The target is a DUF4439 domain-containing protein from Propionibacteriales. The site is a largely helical stretch and the proline-rich loop that follows it, with charged side chains flanking hydrophobic ones.

Target sequence: MTAGREALQRALAAEHAAVYGYGVVGGVLGEDSSLATTGYADHRGHRDRLIELIGADAVAAEPAYQLPFRVSNERQAERLGIEIEHRCAKVYAGVVSQTTGKHRMLAARSLAECAVRALDWGADPEPFPGLGD

The starting design, an 83-residue minibinder, meets this site with the first two of its three helices: MMTKEEIKKYYKKLYKKIFENFAKLLEKLEKDEDDEKADRVVDLFFAFMEFMKSPGEVTEKKLDKLERPYDKFEKAEEKELEK

Computed backbone of the complex, before any changes:
Amino acid sequence: MTAGREALQRALAAEHAAVYGYGVVGGVLGEDSSLATTGYADHRGHRDRLIELIGADAVAAEPAYQLPFRVSNERQAERLGIEIEHRCAKVYAGVVSQTTGKHRMLAARSLAECAVRALDWGADPEPFPGLGD
Amino acid sequence: MMTKEEIKKYYKKLYKKIFENFAKLLEKLEKDEDDEKADRVVDLFFAFMEFMKSPGEVTEKKLDKLERPYDKFEKAEEKELEK
């Protein structure tokens, strides 16, 4: 298993968690939230693309994930949205460092999209998303 | 003269625009299937992001320092698209 392939698997694991987390966000905010709806669709799309790239060894989703904090109201759901995008950005930054070509381009694009969605959820701009400590 | 709140809002808008434009550029390059060009554009973006990386609070002086590097980054991207 190459470092690049391991990085793609970590990104897939992060997308599985993101899809679960957006389910929670959507449940709290409802169908009228375009951020929740589009974020859910986008993460599912990235998940599916990573599965296709990785192939037969693609890591499976867990049945459920531990949330980092209670999520029962709009503010908490917005905070979870920020957390999801920050975690995904960090993982995609790792993929950029471990890959080239198409995989690197996919990861860089996904990182940029995560950064924008974090801002839309209300995060402050980070000078170098996914690579901050 | 800008207030702290105006500086923060402007920086957030600039930051979002930069990342959105980068993501759109990569989407176009995906259609071209030119991996070397894609790698060079990603390198340009991360070099620009490293330049944006500065300790401390965003100030009006920091915003002024971003205009020339951002213009340079955009022109380099345009040049890569012309190859």
């Amino acid at each position: 298993m190459t470092a690049g392939r391991e990085a793609l698997q970590r990104a897939l694991a992060a997308e599985h968690a993101a899809v679960y987390g957006y389910g929670v966000v959507g449940g709290v905010l409802g169908e009228d939230s375009s951020l929740a709806t589009t974020g859910y669709a986008d993460h599912r799309g990235h998940r599916d693309r990573l599965i296709e790239l990785i192939g037969a060894d693609a890591v499976a989703a867990e049945p459920a994930y531990q949330l980092p904090f209670r999520v029962s109201n709009e503010r908490q759901a917005e905070r979870l949205g920020i957390e999801i995008e920050h975690r995904c950005a960090k993982v995609y930054a790792g993929v950029v460092s471990q890959t080239t070509g198409k995989h690197r381009m996919l990861a860089a694009r996904s990182l940029a999209e995560c950064a924008v969605r974090a801002l839309d959820w209300g995060a402050d701009p980070e000078p170098f998303p996914g690579l901050g400590d | 003269m800008m207030t702290k709140e105006e500086i923060k809002k402007y920086y957030k808008k600039l930051y979002k625009k930069i990342f959105e434009n980068f993501a759109k550029l990569l989407e176009k390059l995906e259609k071209d299937e030119d991996d070397e060009k894609a790698d060079r554009v990603v390198d340009l973006f991360f070099a620009f992001m490293e330049f944006m990386k500065s300790p401390g609070e965003v100030t009006e002086k920091k915003l002024d320092k971003l205009e020339r590097p951002y213009d340079k980054f955009e022109k380099a991207e345009e040049k890569e698209l012309e190859k």

All structures here are computed, as is every judgment that a change strengthens, weakens or preserves binding; nothing is measured. Substitutions are always in the binder, and residues numbered above 83 always belong to the target. Each variant is built on, and compared with, the best design so far.

Problem: Say we engineer E30M, A38L and D43Y into the binder. Is a gain, a loss or no real change in binding predicted?

Solution: A large predicted loss. In the starting binder, E30 on helix 1 forms salt bridges with the target's R49 and R109, while on helix 2, A38 touches M105 and D43 pairs with R104. The variant cannot be placed reliably on the target. Removing acids that face arginines and enlarging a small contact residue are both plausible causes.

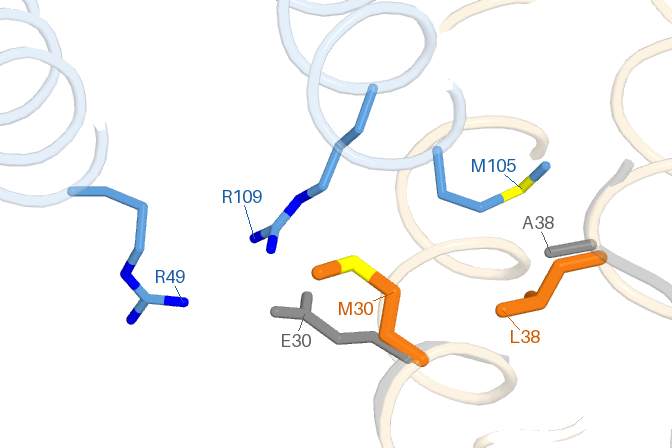
E30M and A38L near the target's R49, M105 and R109, with old side chains gray, new ones orange and target residues blue. Here and below, any dashes link polar atoms that lie close in one sampled model; a bond that most other predictions lack is treated as absent in the text.

Problem: Are F19R, E30F and E50I together expected to enhance or reduce affinity?

Solution: They are expected to reduce it sharply. The binder's F19, on helix 1, lies against A112, A115 and P129, a nonpolar patch that probably suits arginine poorly. E30 again loses its charge, while E50 on helix 2 only grazes F128 to begin with. No trustworthy arrangement of the complex emerges.

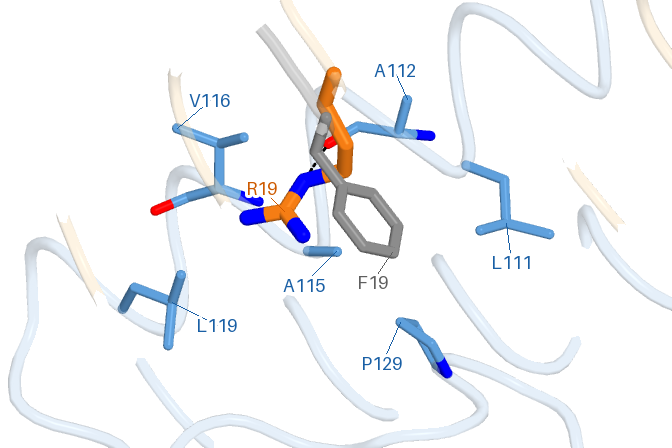
F19R with the target's L111, A112, A115, V116, L119 and P129.

Problem: Is it correct to say that the K16F, E30F, D39R variant is predicted to outperform the best design so far?

Solution: No, it is predicted to fall far short, and its placement is uncertain. The binder's K16, on helix 1, normally pairs with D120, and D39, on helix 2, pairs with R104 and hydrogen-bonds to the backbone of G101. Both phenylalanines remove a salt-bridging charge, and R39 would bring positive charge toward a target arginine. Any of these could contribute.

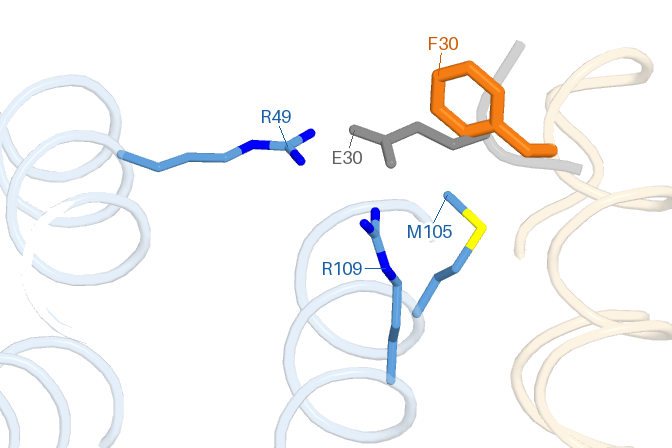
E30F near the target's R49, M105 and R109, with the variant laid onto the earlier design's pose.

Problem: Is the binder modelled to bind better with Y11P, L26F and D43T?

Solution: No, much worse in the model. On binder helix 1, F26 keeps the leucine's contacts with M105, A108 and R109, but P11 gives up the tyrosine's contact with P125, and proline tends to disrupt helices. T43 only brushes R104, where aspartate made a salt bridge. New packing elsewhere apparently fails to compensate.

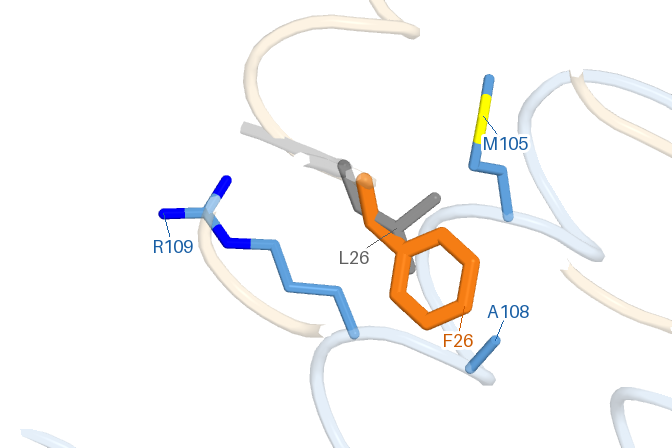
L26F with the target's M105, A108 and R109.

Problem: A colleague asks for a check: is the F22M version predicted to be a better binder than the best design so far?

Solution: No, they are predicted to be on par. The binder's F22, on helix 1, rests on A108 and A112, whereas methionine makes no lasting contact. The ring's packing therefore seems dispensable. The starting design remains the reference.

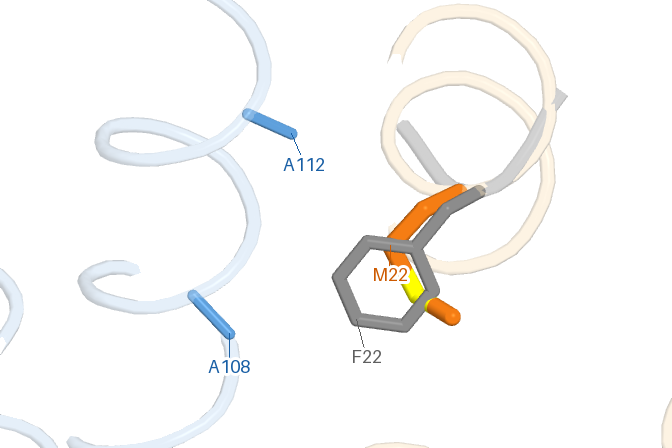
F22M with the target's A108 and A112.

Problem: Does N21A make the computed binder–target association less stable?

Solution: No, the computed association becomes more stable. Neither side chain at this helix 1 position holds a contact with the target. Elsewhere, the binder's F45 gains packing on A108 and A112, while some contacts of its K12, F22 and D35 disappear. Alanine favors helices more than asparagine does, so the benefit may come through the binder's fold. N21A is carried forward.

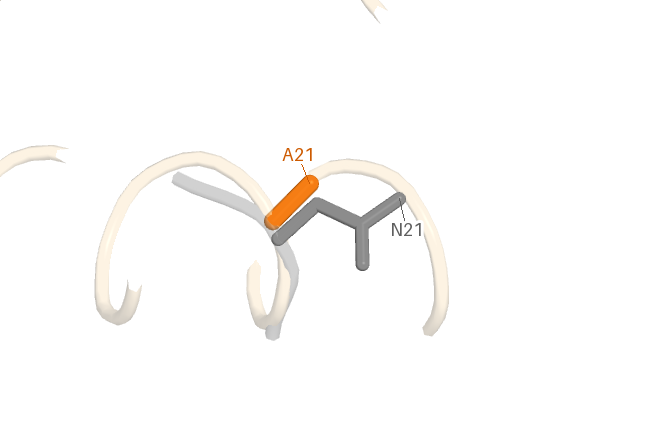
N21A, with no target residue close enough to draw.

Problem: Say we introduce A38G. Is the prediction a gain, a loss or no real change?

Solution: A predicted gain. The binder's A38 presses on M105, which glycine scarcely reaches, but its E30 now packs against L106 and R109, and its D35 against G101. Removing the methyl group may let this end of the binder settle more snugly, outweighing glycine's usual cost in a helix. A38G is kept.

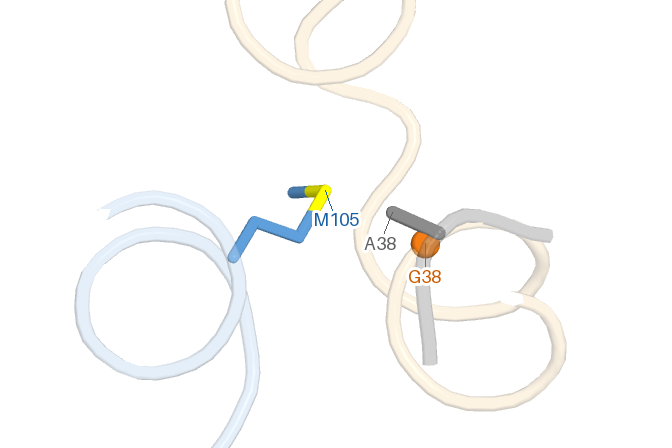
A38G beside the target's M105.

Problem: Is the combination of A23K, L26M and E50V expected to enhance or reduce affinity?

Solution: A large reduction is expected. On binder helix 1, K23 packs on R109 and E113, which alanine only skimmed, and M26 loses the leucine's contact with A108. On helix 2, V50 packs more firmly on F128. However, the binder's E27 ends up near the like-charged E113, and its D35 loses a hydrogen bond to the K102 backbone. The added packing may come at the expense of the overall fit.

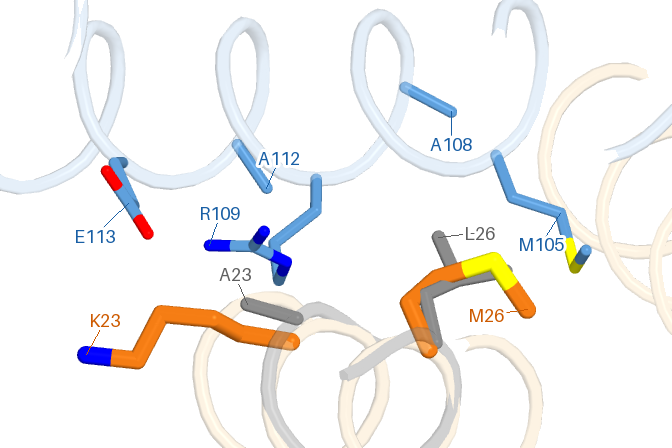
L26M and A23K with the target's M105, A108, R109, A112 and E113.

Problem: Would it be correct to expect the D35E, K53A, S54E variant to outperform the best design so far?

Solution: Yes, it is predicted to bind better. On binder helix 2, the longer E35 keeps the aspartate's contact with G101 and hydrogen bond to the K102 backbone, and adds packing on K102 and M105. A53 touches both P127 and F128, where lysine touched only F128. Loop position 54 stays clear of the target. Fit may improve at both ends of the helix, but credit cannot be divided. All three substitutions are carried forward.

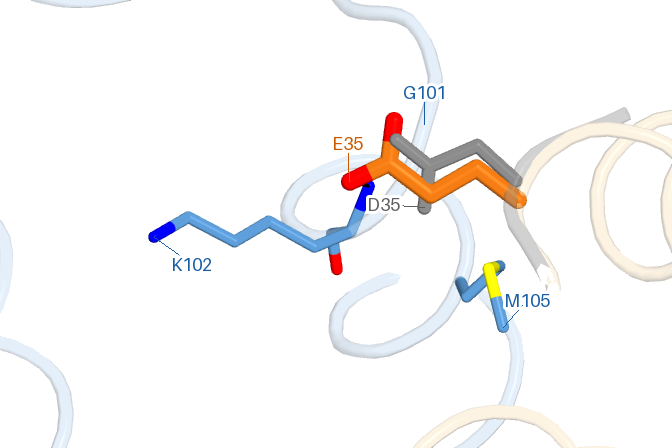
D35E with the target's G101, K102 and M105.

Problem: Does M1G improve predicted binding?

Solution: No, predicted binding is about the same. The binder's first residue has no persistent target contact as either methionine or glycine, so the interface has little to lose. The substitution is not adopted.

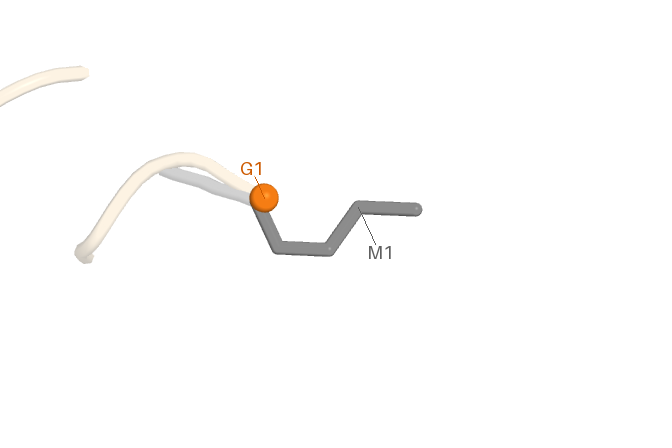
M1G, with no target residue near enough to show.

Problem: Your supervisor wants to know: is the L63I, D64K, E82K version computed to be a better binder?

Solution: No, it is computed to be on par. These positions lie on binder helix 3 and do not engage the target before or after, which probably explains why even charge reversals matter little. The binder's F46 loses contact with F128 at no evident cost. The best design so far is unchanged.

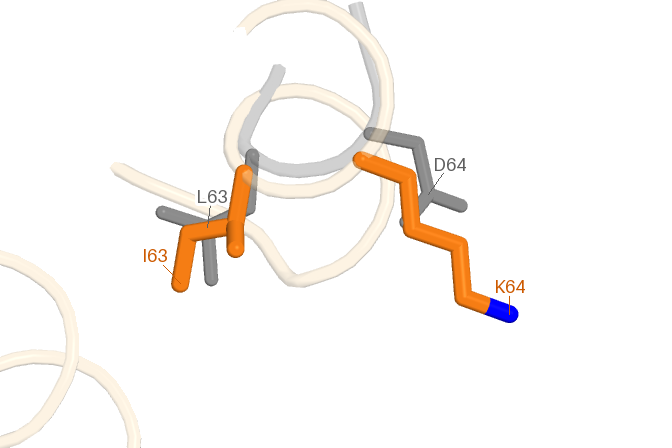
L63I and D64K, with no target residue within drawing range.

Problem: Is V42I predicted to make the association less stable?

Solution: Yes, it is predicted to be much less stable. Isoleucine at this helix 2 position touches R104, M105 and A108, just as valine does. Yet in the binder, L26 loses M105, F45 loses A108, and E35 loses its hydrogen bond to K102, although F22 regains its packing. The extra carbon may act as a wedge in a space that valine already fills.

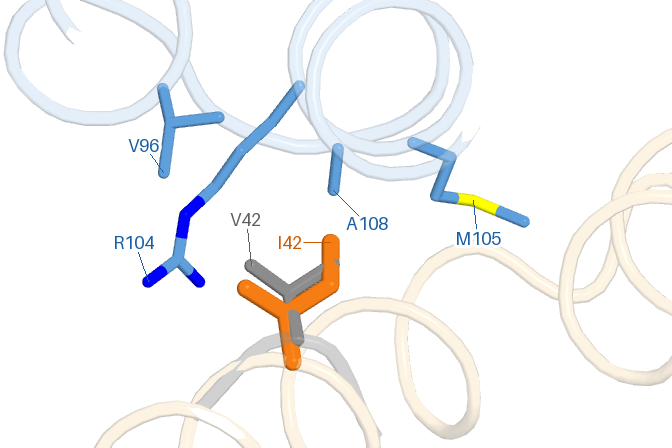
V42I with the target's V96, R104, M105 and A108.

Problem: Say we combine Y10E, V42I and K62Q. Should we expect a gain, a loss or no real change?

Solution: A large predicted loss. Binder positions 10, on helix 1, and 62, on helix 3, stay off the target, while I42 keeps the valine's partners. The same neighboring contacts vanish as with V42I alone, so that substitution is probably enough to explain the result.

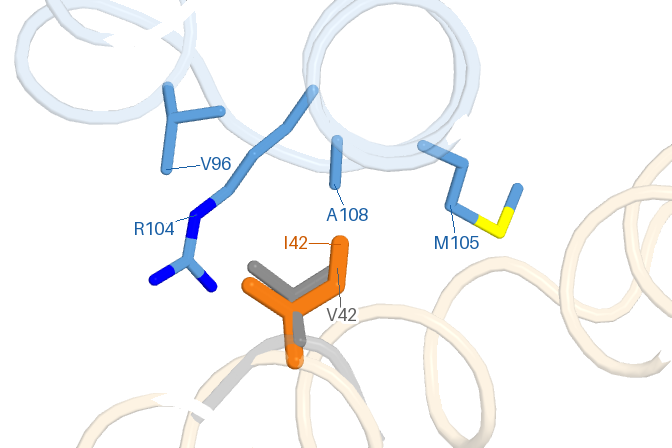
V42I in this variant, beside the target's V96, R104, M105 and A108.

Problem: Is I18V expected to be affinity-enhancing or affinity-reducing?

Solution: It is expected to be strongly reducing. Neither residue at this helix 1 position holds on to the target, and only the hydrogen bond from the binder's E35 to K102 is lost. The contacts do not explain so large a drop; a smaller side chain might loosen the binder's own packing.

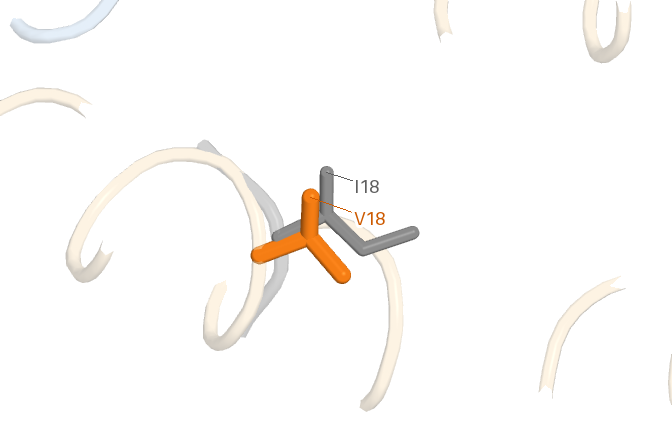
I18V, with no target residue close enough to appear.

Problem: Is it fair to say that the K17L, F51E, M52L variant outperforms the best design so far in the model?

Solution: No, the model places it far behind. On binder helix 2, L52 keeps the methionine's contact with P127. Positions 51, beside it, and 17, on helix 1, remain off the target. Contacts shift elsewhere, with the binder's K16 leaving L119 and its V42 leaving M105. Swapping an aromatic ring for a charge could disturb the fold, though F51E is not tested alone.

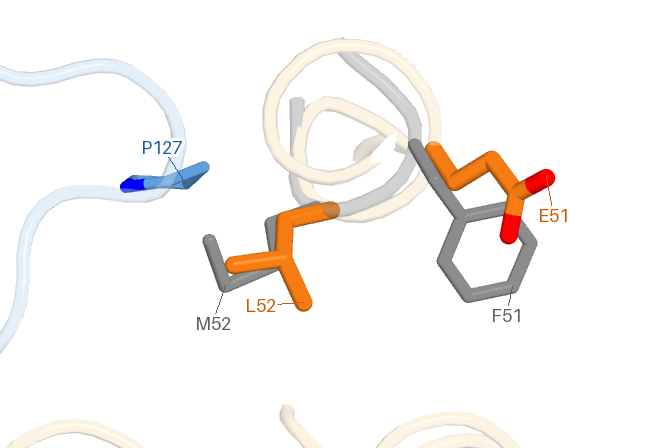
M52L and F51E, with the target's P127.

Problem: Is the target predicted to be bound better with Y11F, F19S and E30D, all on binder helix 1?

Solution: No, predicted binding is far worse. F11 preserves the tyrosine's contact with P125, but the small, polar S19 keeps only A112, abandoning A115 and P129. The shorter D30 pairs with K102 instead of R109 and no longer packs on M105. Lost hydrophobic cover and a redirected salt bridge are both reasonable suspects.

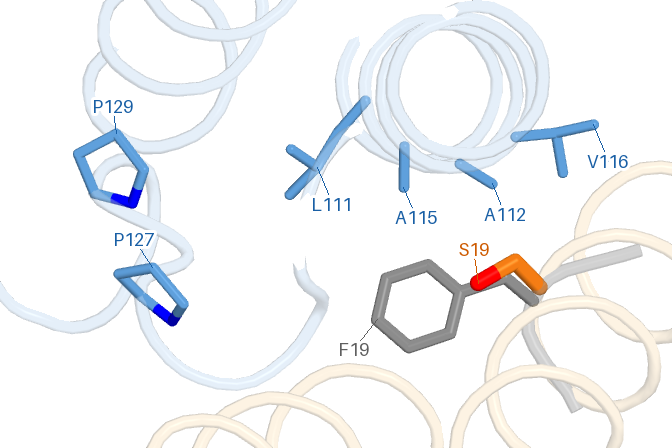
F19S with the target's L111, A112, A115, V116, P127 and P129.

Problem: A labmate asks for help: is the G56P version expected to be the better binder?

Solution: No, it is expected to be poorer. This position, in the binder loop after helix 2, does not engage the target as either residue. The binder's M49 gains P129, but its A53 loses P127, F45 loses L111, and E35 loses its hydrogen bond to K102. A rigid proline may reshape the turn and nudge the helix.

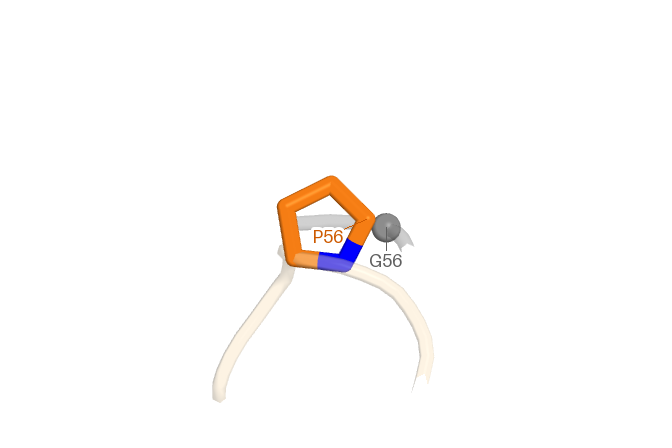
G56P, with no target residue in range to draw.

The best design overall carries N21A, D35E, A38G, K53A and S54E. It is predicted to bind far better than the starting design, with a confidently modelled interface.

Final sequence: MMTKEEIKKYYKKLYKKIFEAFAKLLEKLEKDEDEEKGDRVVDLFFAFMEFMAEPGEVTEKKLDKLERPYDKFEKAEEKELEK

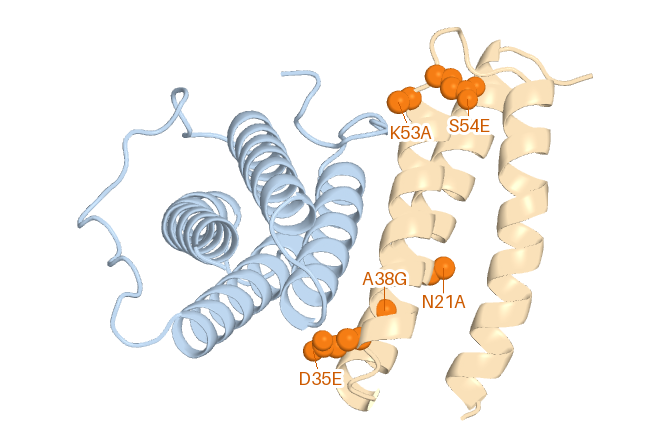
The final complex, with the target pale blue, the binder pale orange and side chains that differ from the start as orange spheres.

For this target, the predictions favor a hydrophobic binder face edged with complementary charges. On binder helix 1, Y11 and Y15 meet the loop at P125, F19 covers A112, A115 and P129, and L26 rests on M105, A108 and R109. On helix 2, F45, F46 and M49 cover the surface around L111 and F128. At the edges, the binder's K16 pairs with D120, E30 with R109, and D39 and D43 with R104. Variants replacing these charged residues or F19 all fare badly, though always with other substitutions present.

Size matters near M105, where the predictions favor glycine at binder position 38 and valine at 42. Glutamate at 35 and alanine at 53 are favored as part of a set with S54E. Away from the target, they favor alanine at 21 and argue against shrinking I18 or putting proline at 56. Above all, they advise against adding bulk at 42 or trading the binder's salt bridges and central aromatic ring for packing elsewhere.